The starting design is a helical minibinder of 84 residues, set against an HTH MarR-type domain-containing protein from Alphaproteobacteria. The structures and binding outcomes described here are computed predictions, not measurements.

Target sequence: MDKAEHLQSIMNAGRRIHQVVDTIDMVVSVRFGVSRNDLRCLHLLEEGPATPGEVAVRTGLTSGSVTALIDRLEGAGFVERRRSCADRRSVEIVMNETRLLELRAIHGEIEQWIRDFYSDRPAAEVAATGQALGVFAELLGGFADQFARVKCCPGAGGAQ

Starting design: SKEEEDSRIFNRLLSQYWDVDDEAADLDAFRGSYSEEERQELLDLAEEQLDLLEQAKAVGSQYPEAIDLAIAYVQKKYDRWASQ

In silico complex, binder last:
Amino acid sequence: MDKAEHLQSIMNAGRRIHQVVDTIDMVVSVRFGVSRNDLRCLHLLEEGPATPGEVAVRTGLTSGSVTALIDRLEGAGFVERRRSCADRRSVEIVMNETRLLELRAIHGEIEQWIRDFYSDRPAAEVAATGQALGVFAELLGGFADQFARVKCCPGAGGAQ
Amino acid sequence: SKEEEDSRIFNRLLSQYWDVDDEAADLDAFRGSYSEEERQELLDLAEEQLDLLEQAKAVGSQYPEAIDLAIAYVQKKYDRWASQ
């Protein structure tokens, strides 16, 4: 295969990975009985408490839609509202502990699946695979950051 | 190629499924009762989701068990709303 074919293979693999992750999320959403935006919020909260503003950024929703999403998740027992320790007038959203453990258990199943697949592979092969995936993720992350910072503006004089 | 095109069609259908699912969740809000207009809209959204999932399955689905699980889930919601 020439370099152009190898580049196409990389792009196809990226597309397949996105499809697999999206499909896994669909199964998770069905099993939890939640929507896509609900699940995006839960994934954010897996990392720790978040403000409604942070939820809005993760989901791309308006503040009104975020309020409805949080109310829905609270009513279904997935999250709780609490006042911030730093500012009692501000609100943090926290995942219910049992639900958090359920979501983390799914991550553990995925990790075990990967571990089992590579259990009989040479360590050098595993290391090379991990490095290649890491470089690709950083490459796409760099694009996402660039894309988010600058949107179409007439003229070049935006530097301040 | 045919495989690349089918994969693109599958991804588009799944994205549309998600958009409809989010709309249905916003309308449903886990309420116990709906106006006739709200109930009909929920039924229409569920029918749309089932159609999208059947199209995704027909494209030579790479994940047939996941699609069937989603079909069963949407059908269960449809039946619940239809019985009210």

The binder's first helix runs along a target helix, placing Leu14, Tyr17 and Trp18 against target Met26. Farther along, binder Asp22 hydrogen-bonds to target Ser35, Arg36 and Asn37, and binder Asp26 forms a salt bridge with target Arg72. The binder's third helix covers target Met26, Val27 and Val30.

## Trial 1: Loop positions

The changes are A29G, F30Y and Y63F. Binder Ala29 has no steady contact, Phe30 rests on target Arg72, and Tyr63 lies against target Gln19, Val20 and Thr23, hydrogen-bonding to Gln19.

The combination is predicted to improve binding and becomes the baseline. Gly29 grazes Arg72, while Tyr30 adds hydrogen bonds to target Asp38 and the Ser35 backbone. Phe63 keeps its packing without the hydrogen bond. Any of these changes could account for the gain.

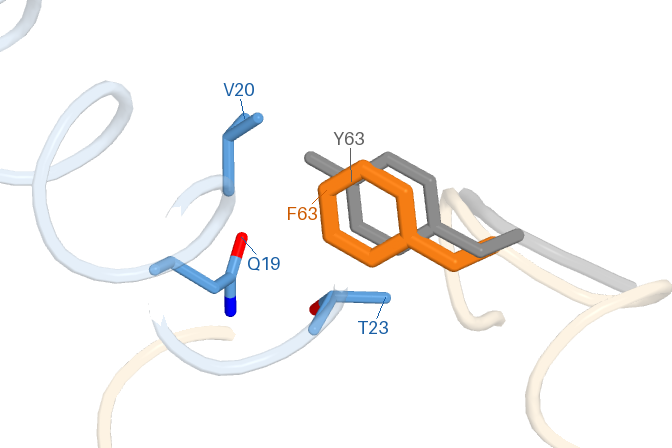
Y63F beside target Gln19, Val20 and Thr23, with the old side chain gray, the new one orange and target residues blue. Dashes in these pictures mark polar contacts in a single prediction; some don't hold up in repeat predictions, and the text doesn't count them.

## Trial 2: Two tyrosines and an aspartate

Y17F, D26E and Y73R alter binder residues that contact target Met26, Arg72, and Val30 with Gly33, respectively.

This variant scores far below the baseline and is dropped. Phe17 still meets Met26, but Glu26 loses the salt bridge and Arg73 retains only Val30. A longer acid may misplace its charge, and arginine may suit the nonpolar patch poorly.

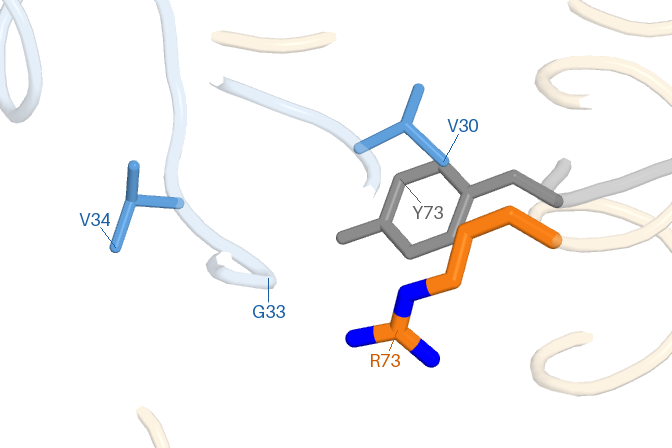
Y73R near target Val30, Gly33 and Val34.

## Trial 3: Position 14

L14M replaces a binder leucine that leans on target Met26.

Predicted binding is essentially unchanged, so leucine stays. Methionine makes the same contact, suggesting that either hydrophobic side chain can fill this space.

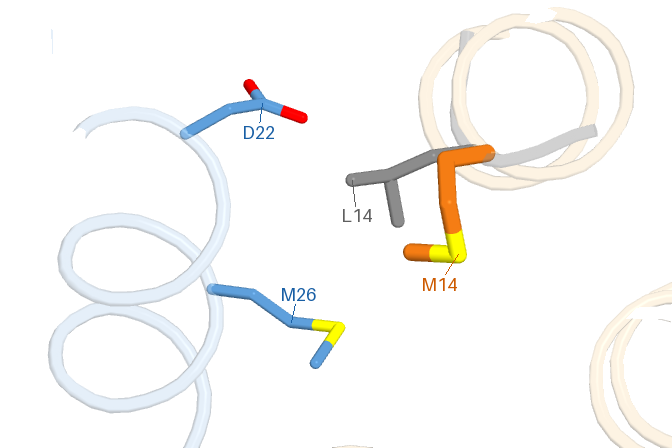
L14M beside target Asp22 and Met26.

## Trial 4: The first helix and the following loop

This trial combines Y17P, D22S and G29D. Binder Tyr17 contacts target Met26, Asp22 hydrogen-bonds to target Ser35, Arg36 and Asn37, and Gly29 brushes target Arg72.

The changes are expected to reduce affinity sharply and are discarded. No reliable pose emerges, so contacts cannot explain the result. Proline could disrupt the helix, and serine lacks aspartate's charge and reach.

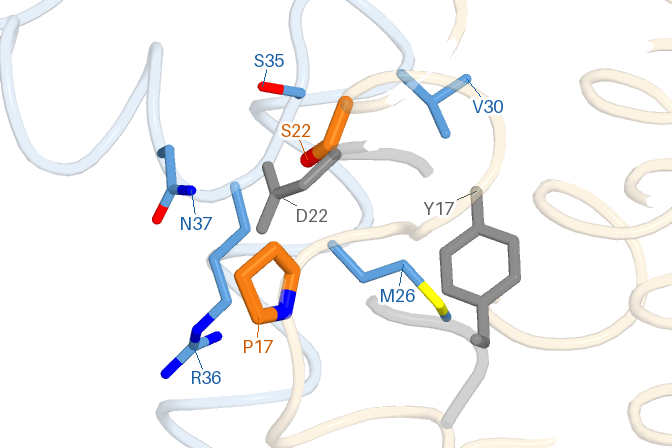
D22S and Y17P overlaid on the baseline pose, near target Met26, Ser35, Arg36 and Asn37.

## Trial 5: Position 69

Binder Leu69, which sits against target Val27 and Val30, undergoes the change L69I.

The variant scores about level with the baseline and is not kept. Isoleucine holds only Val30, so the Val27 contact seems to contribute little.

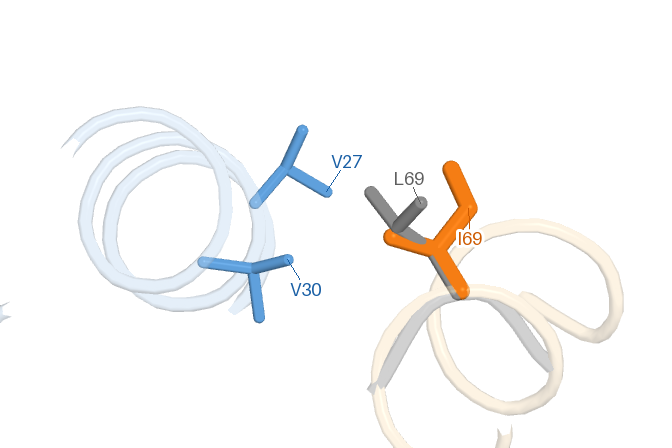
L69I beside target Val27 and Val30.

## Trial 6: Position 18

W18F shrinks a ring on the binder's first helix that touches target Asp25, Met26, Ser29 and Arg36.

The variant is predicted to bind more tightly and becomes the baseline. Phe18 gives up Ser29, gains target Asp22 and keeps the others, while binder Leu69 loses Val27. The smaller ring probably fits better among these side chains.

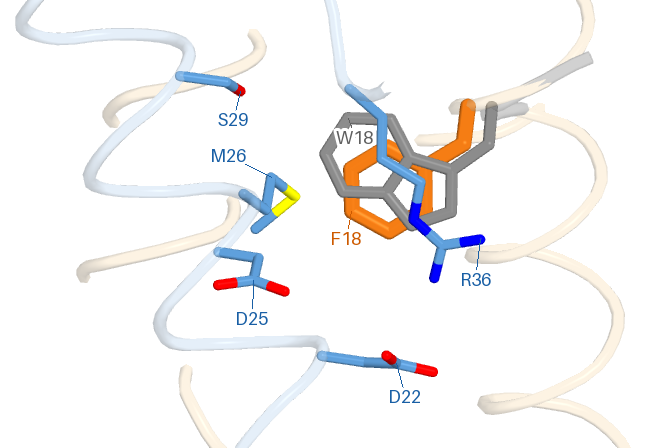
W18F among target Asp22, Asp25, Met26, Ser29 and Arg36.

## Trial 7: Polar and nonpolar contacts

The changes are D22T, F63V and A70L. Binder Asp22 bonds to the target from Ser35 through Asn37, Phe63 covers target Gln19, Val20 and Thr23, and Ala70 abuts target Met26.

Together they are predicted to impair binding severely, and the baseline stands. The pose is too uncertain to read. Losing the carboxylate, removing the ring and crowding Met26 are all plausible causes.

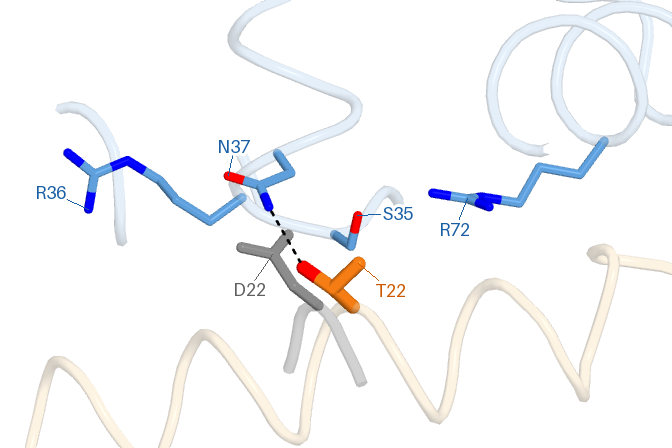
D22T near target Ser35, Arg36, Asn37 and Arg72.

## Trial 8: Around target Met26

F18Y, A70G and Y73V come together. Binder Phe18 contacts target Asp22, Asp25, Met26 and Arg36, Ala70 meets Met26, and Tyr73 covers target Val30 and Gly33.

Much weaker binding is predicted, and none is retained. Tyr18 hydrogen-bonds to the backbone of target Asp22 and Met26 but packs less widely. Gly70 makes only glancing contact, Val73 loses Gly33, and binder Ser7 loses its bond to target Gln19. Thinner packing may outweigh the new bonds, and glycine may loosen the third helix.

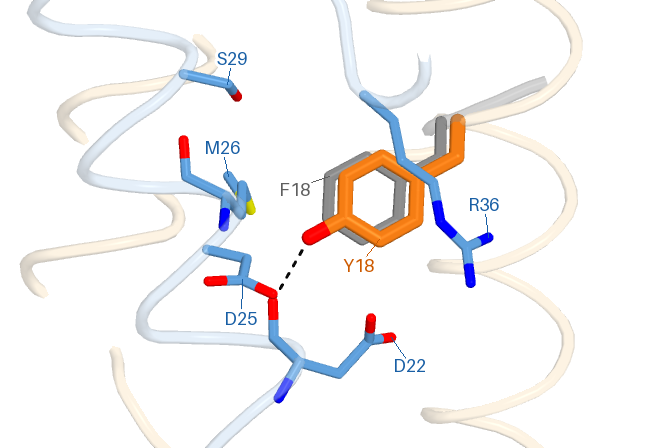
F18Y among target Asp22, Asp25, Met26, Ser29 and Arg36.

## Trial 9: The binder's tip and third helix

This variant carries E4K, I67L and Y73I. Binder Glu4 skims target Asn12, Ile67 skims target Met26, and Tyr73 lies over target Val30 and Gly33.

Expected affinity hardly moves, and the baseline remains. Lys4 meets the like-charged target Arg15, Leu67 settles against Met26, and Ile73 keeps only Val30. Gains and losses may cancel, but the Gly33 contact appears dispensable.

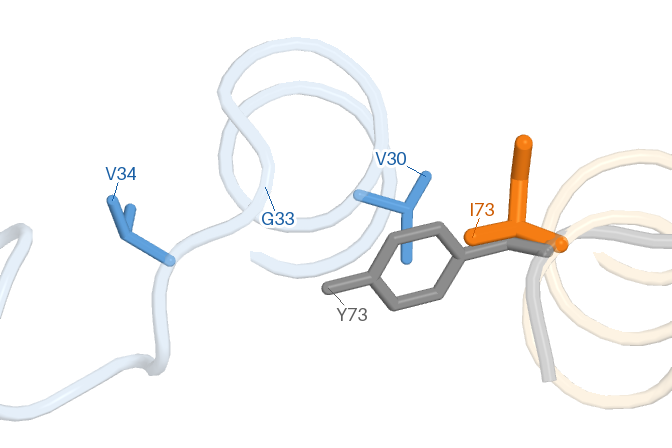
Y73I near target Val30, Gly33 and Val34.

## Trial 10: An amide and two rings

The changes are N11D, F18W and Y30L. Binder Asn11 hydrogen-bonds to target Gln19, Phe18 sits between target Met26 and Arg36, and Tyr30 touches target Ser35, Asp38, Arg72 and Ala76.

The set is predicted to weaken binding and is set aside. Leu30 has no steady contact. Asp11 gains a salt bridge to target Arg15, binder Asp19 and Asp22 gain bridges to Arg36, and Trp18 hydrogen-bonds to target Asp22. More polar links evidently do not ensure a gain. Restoring tryptophan probably contributes to the decline, given trial 6.

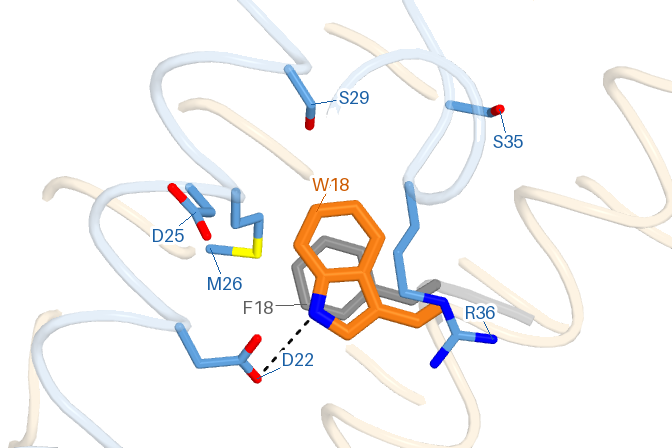
F18W among target Asp22, Asp25, Met26, Ser29 and Arg36.

## Trial 11: Three packing contacts

F10L, D21S and L69Q replace binder residues resting on target Gln19, Ser35 and Val30, respectively.

The variant scores much like the baseline and is not adopted. All three contacts become faint, and binder Phe63 loses Gln19, suggesting that these contacts carry little of the interface.

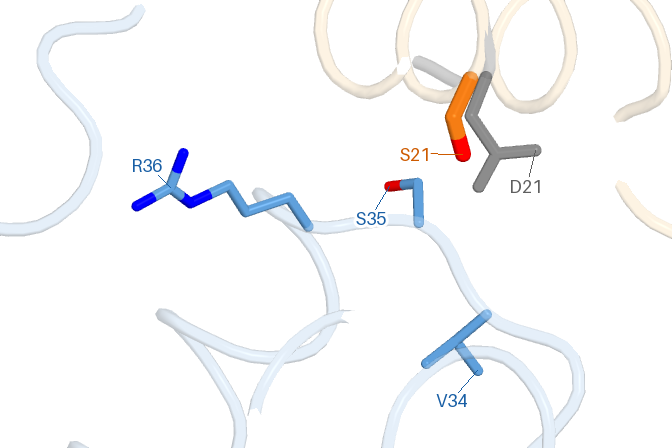
D21S near target Val34, Ser35 and Arg36.

## Trial 12: Early turns of the first helix

The changes are S7V, F10Y and S15G. Binder Ser7 hydrogen-bonds to target Gln19, Phe10 lies against it, and Ser15 has no steady partner.

This set is expected to enhance affinity and becomes the baseline. Val7 packs against target Arg15, Arg16 and Gln19, while Tyr10 keeps Gln19 and hydrogen-bonds to target Thr23. Gly15 makes no steady contact, and binder Asn11 loses its bond to Gln19. Broader packing and the new hydrogen bond may both help, though neither is tested alone.

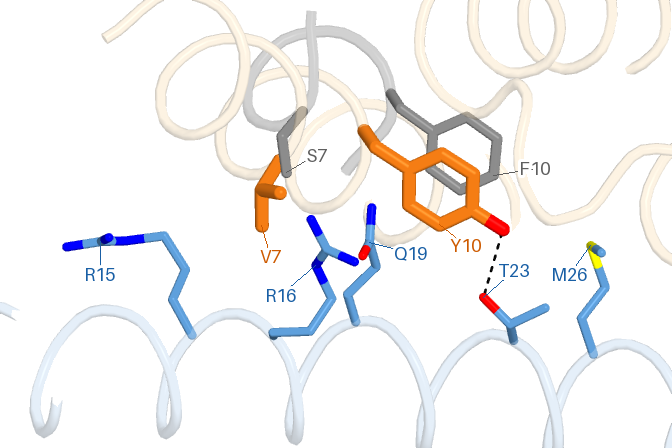
S7V and F10Y near target Arg15, Arg16, Gln19 and Thr23.

## Trial 13: Positions 30, 53 and 66

This trial joins Y30E, L53K and A66Q. Binder Tyr30 bonds to target Ser35 and Asp38 and rests on Arg72. Binder Leu53 and Ala66 graze target Met26, with Ala66 also near Thr23 and Val27.

The variant scores far below the baseline and is dropped. With no dependable pose, the cause is uncertain. Long polar side chains at 53 and 66 may disturb packing between the binder's helices.

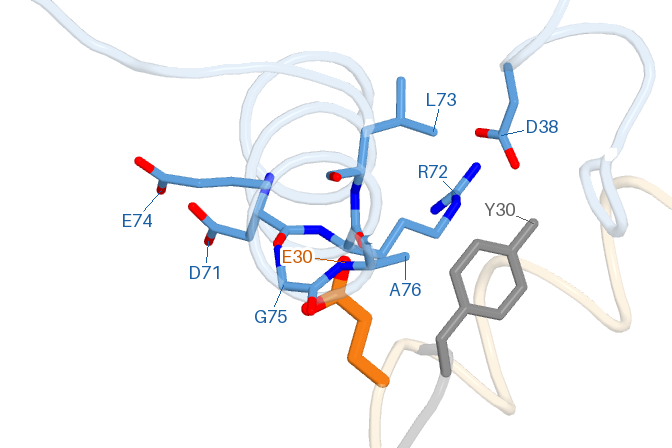
Y30E overlaid on the baseline pose, near target Asp38, Asp71, Arg72 and Ala76.

## Trial 14: Positions 10, 53 and 67

Y10S, L53G and I67K affect binder Tyr10, which contacts target Gln19 and Thr23, and Leu53 and Ile67, which lightly touch target Met26.

The variant is predicted to bind far more weakly and is discarded. Again no pose can be trusted. If Leu53 and Ile67 support the binder's core, a cavity and a buried charge could explain the loss.

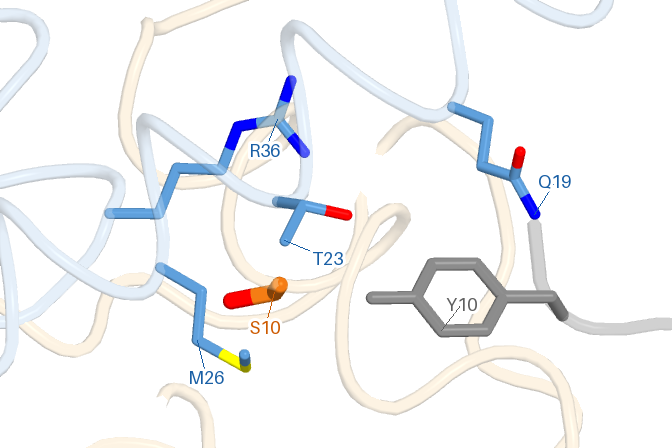
Y10S overlaid on the baseline pose, near target Gln19, Thr23 and Met26.

## Trial 15: Position 30

Y30E alone replaces the binder tyrosine that bonds to target Ser35 and Asp38 and lies on Arg72.

Predicted binding stays about the same, and tyrosine is retained. Glu30 only brushes target Asp71 and Arg72, while the backbone of binder Ala25 gains a hydrogen bond to Arg72. Tyr30's bonds therefore seem dispensable, which points to L53K, A66Q or the combination as the problem in trial 13.

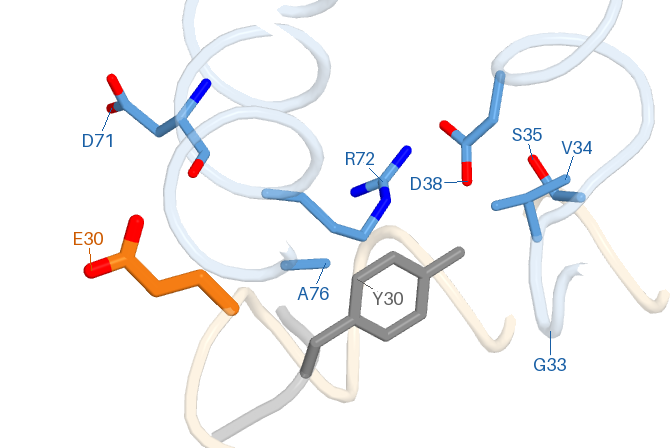
Y30E near target Ser35, Asp38, Asp71 and Arg72.

## What the target favors

The best design comes from trial 12 and carries S7V, F10Y, S15G, W18F, A29G, F30Y and Y63F. It scores far above the starting design, with a confidently predicted interface.

Final design: SKEEEDVRIYNRLLGQYFDVDDEAADLDGYRGSYSEEERQELLDLAEEQLDLLEQAKAVGSQFPEAIDLAIAYVQKKYDRWASQ

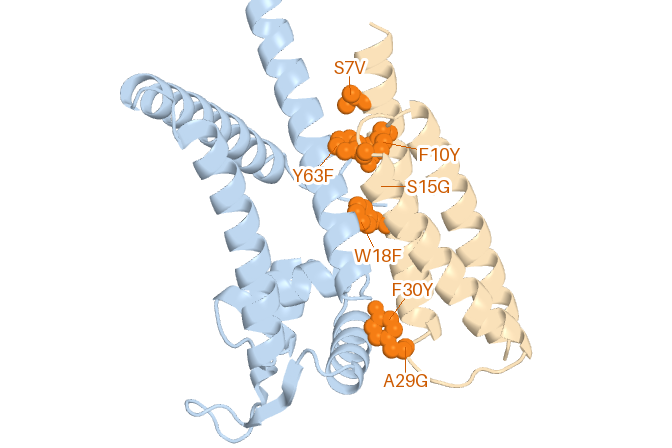
The final complex, with the target pale blue, the binder pale orange and the changed side chains as orange spheres.

The predictions favor a close, largely nonpolar fit around target Met26: leucine or methionine at binder position 14, a ring at 17, alanine at 70 and, most clearly, phenylalanine over tryptophan at 18. Binder Val7, Tyr10 and Phe63 suit the stretch from target Arg15 to Thr23, and a bulky hydrophobic residue at 73 suits target Val30. Binder positions 21, 30 and 69 appear more tolerant.

The predictions also favor keeping binder Asp22 against target Ser35, Arg36 and Asn37, Asp26 against target Arg72, and hydrophobic residues at 53 and 67, although these positions are only changed in groups. On the same grouped evidence, they disfavor proline in the first helix, glycine or bulk at 70, and positive charge at 53, 67 or 73.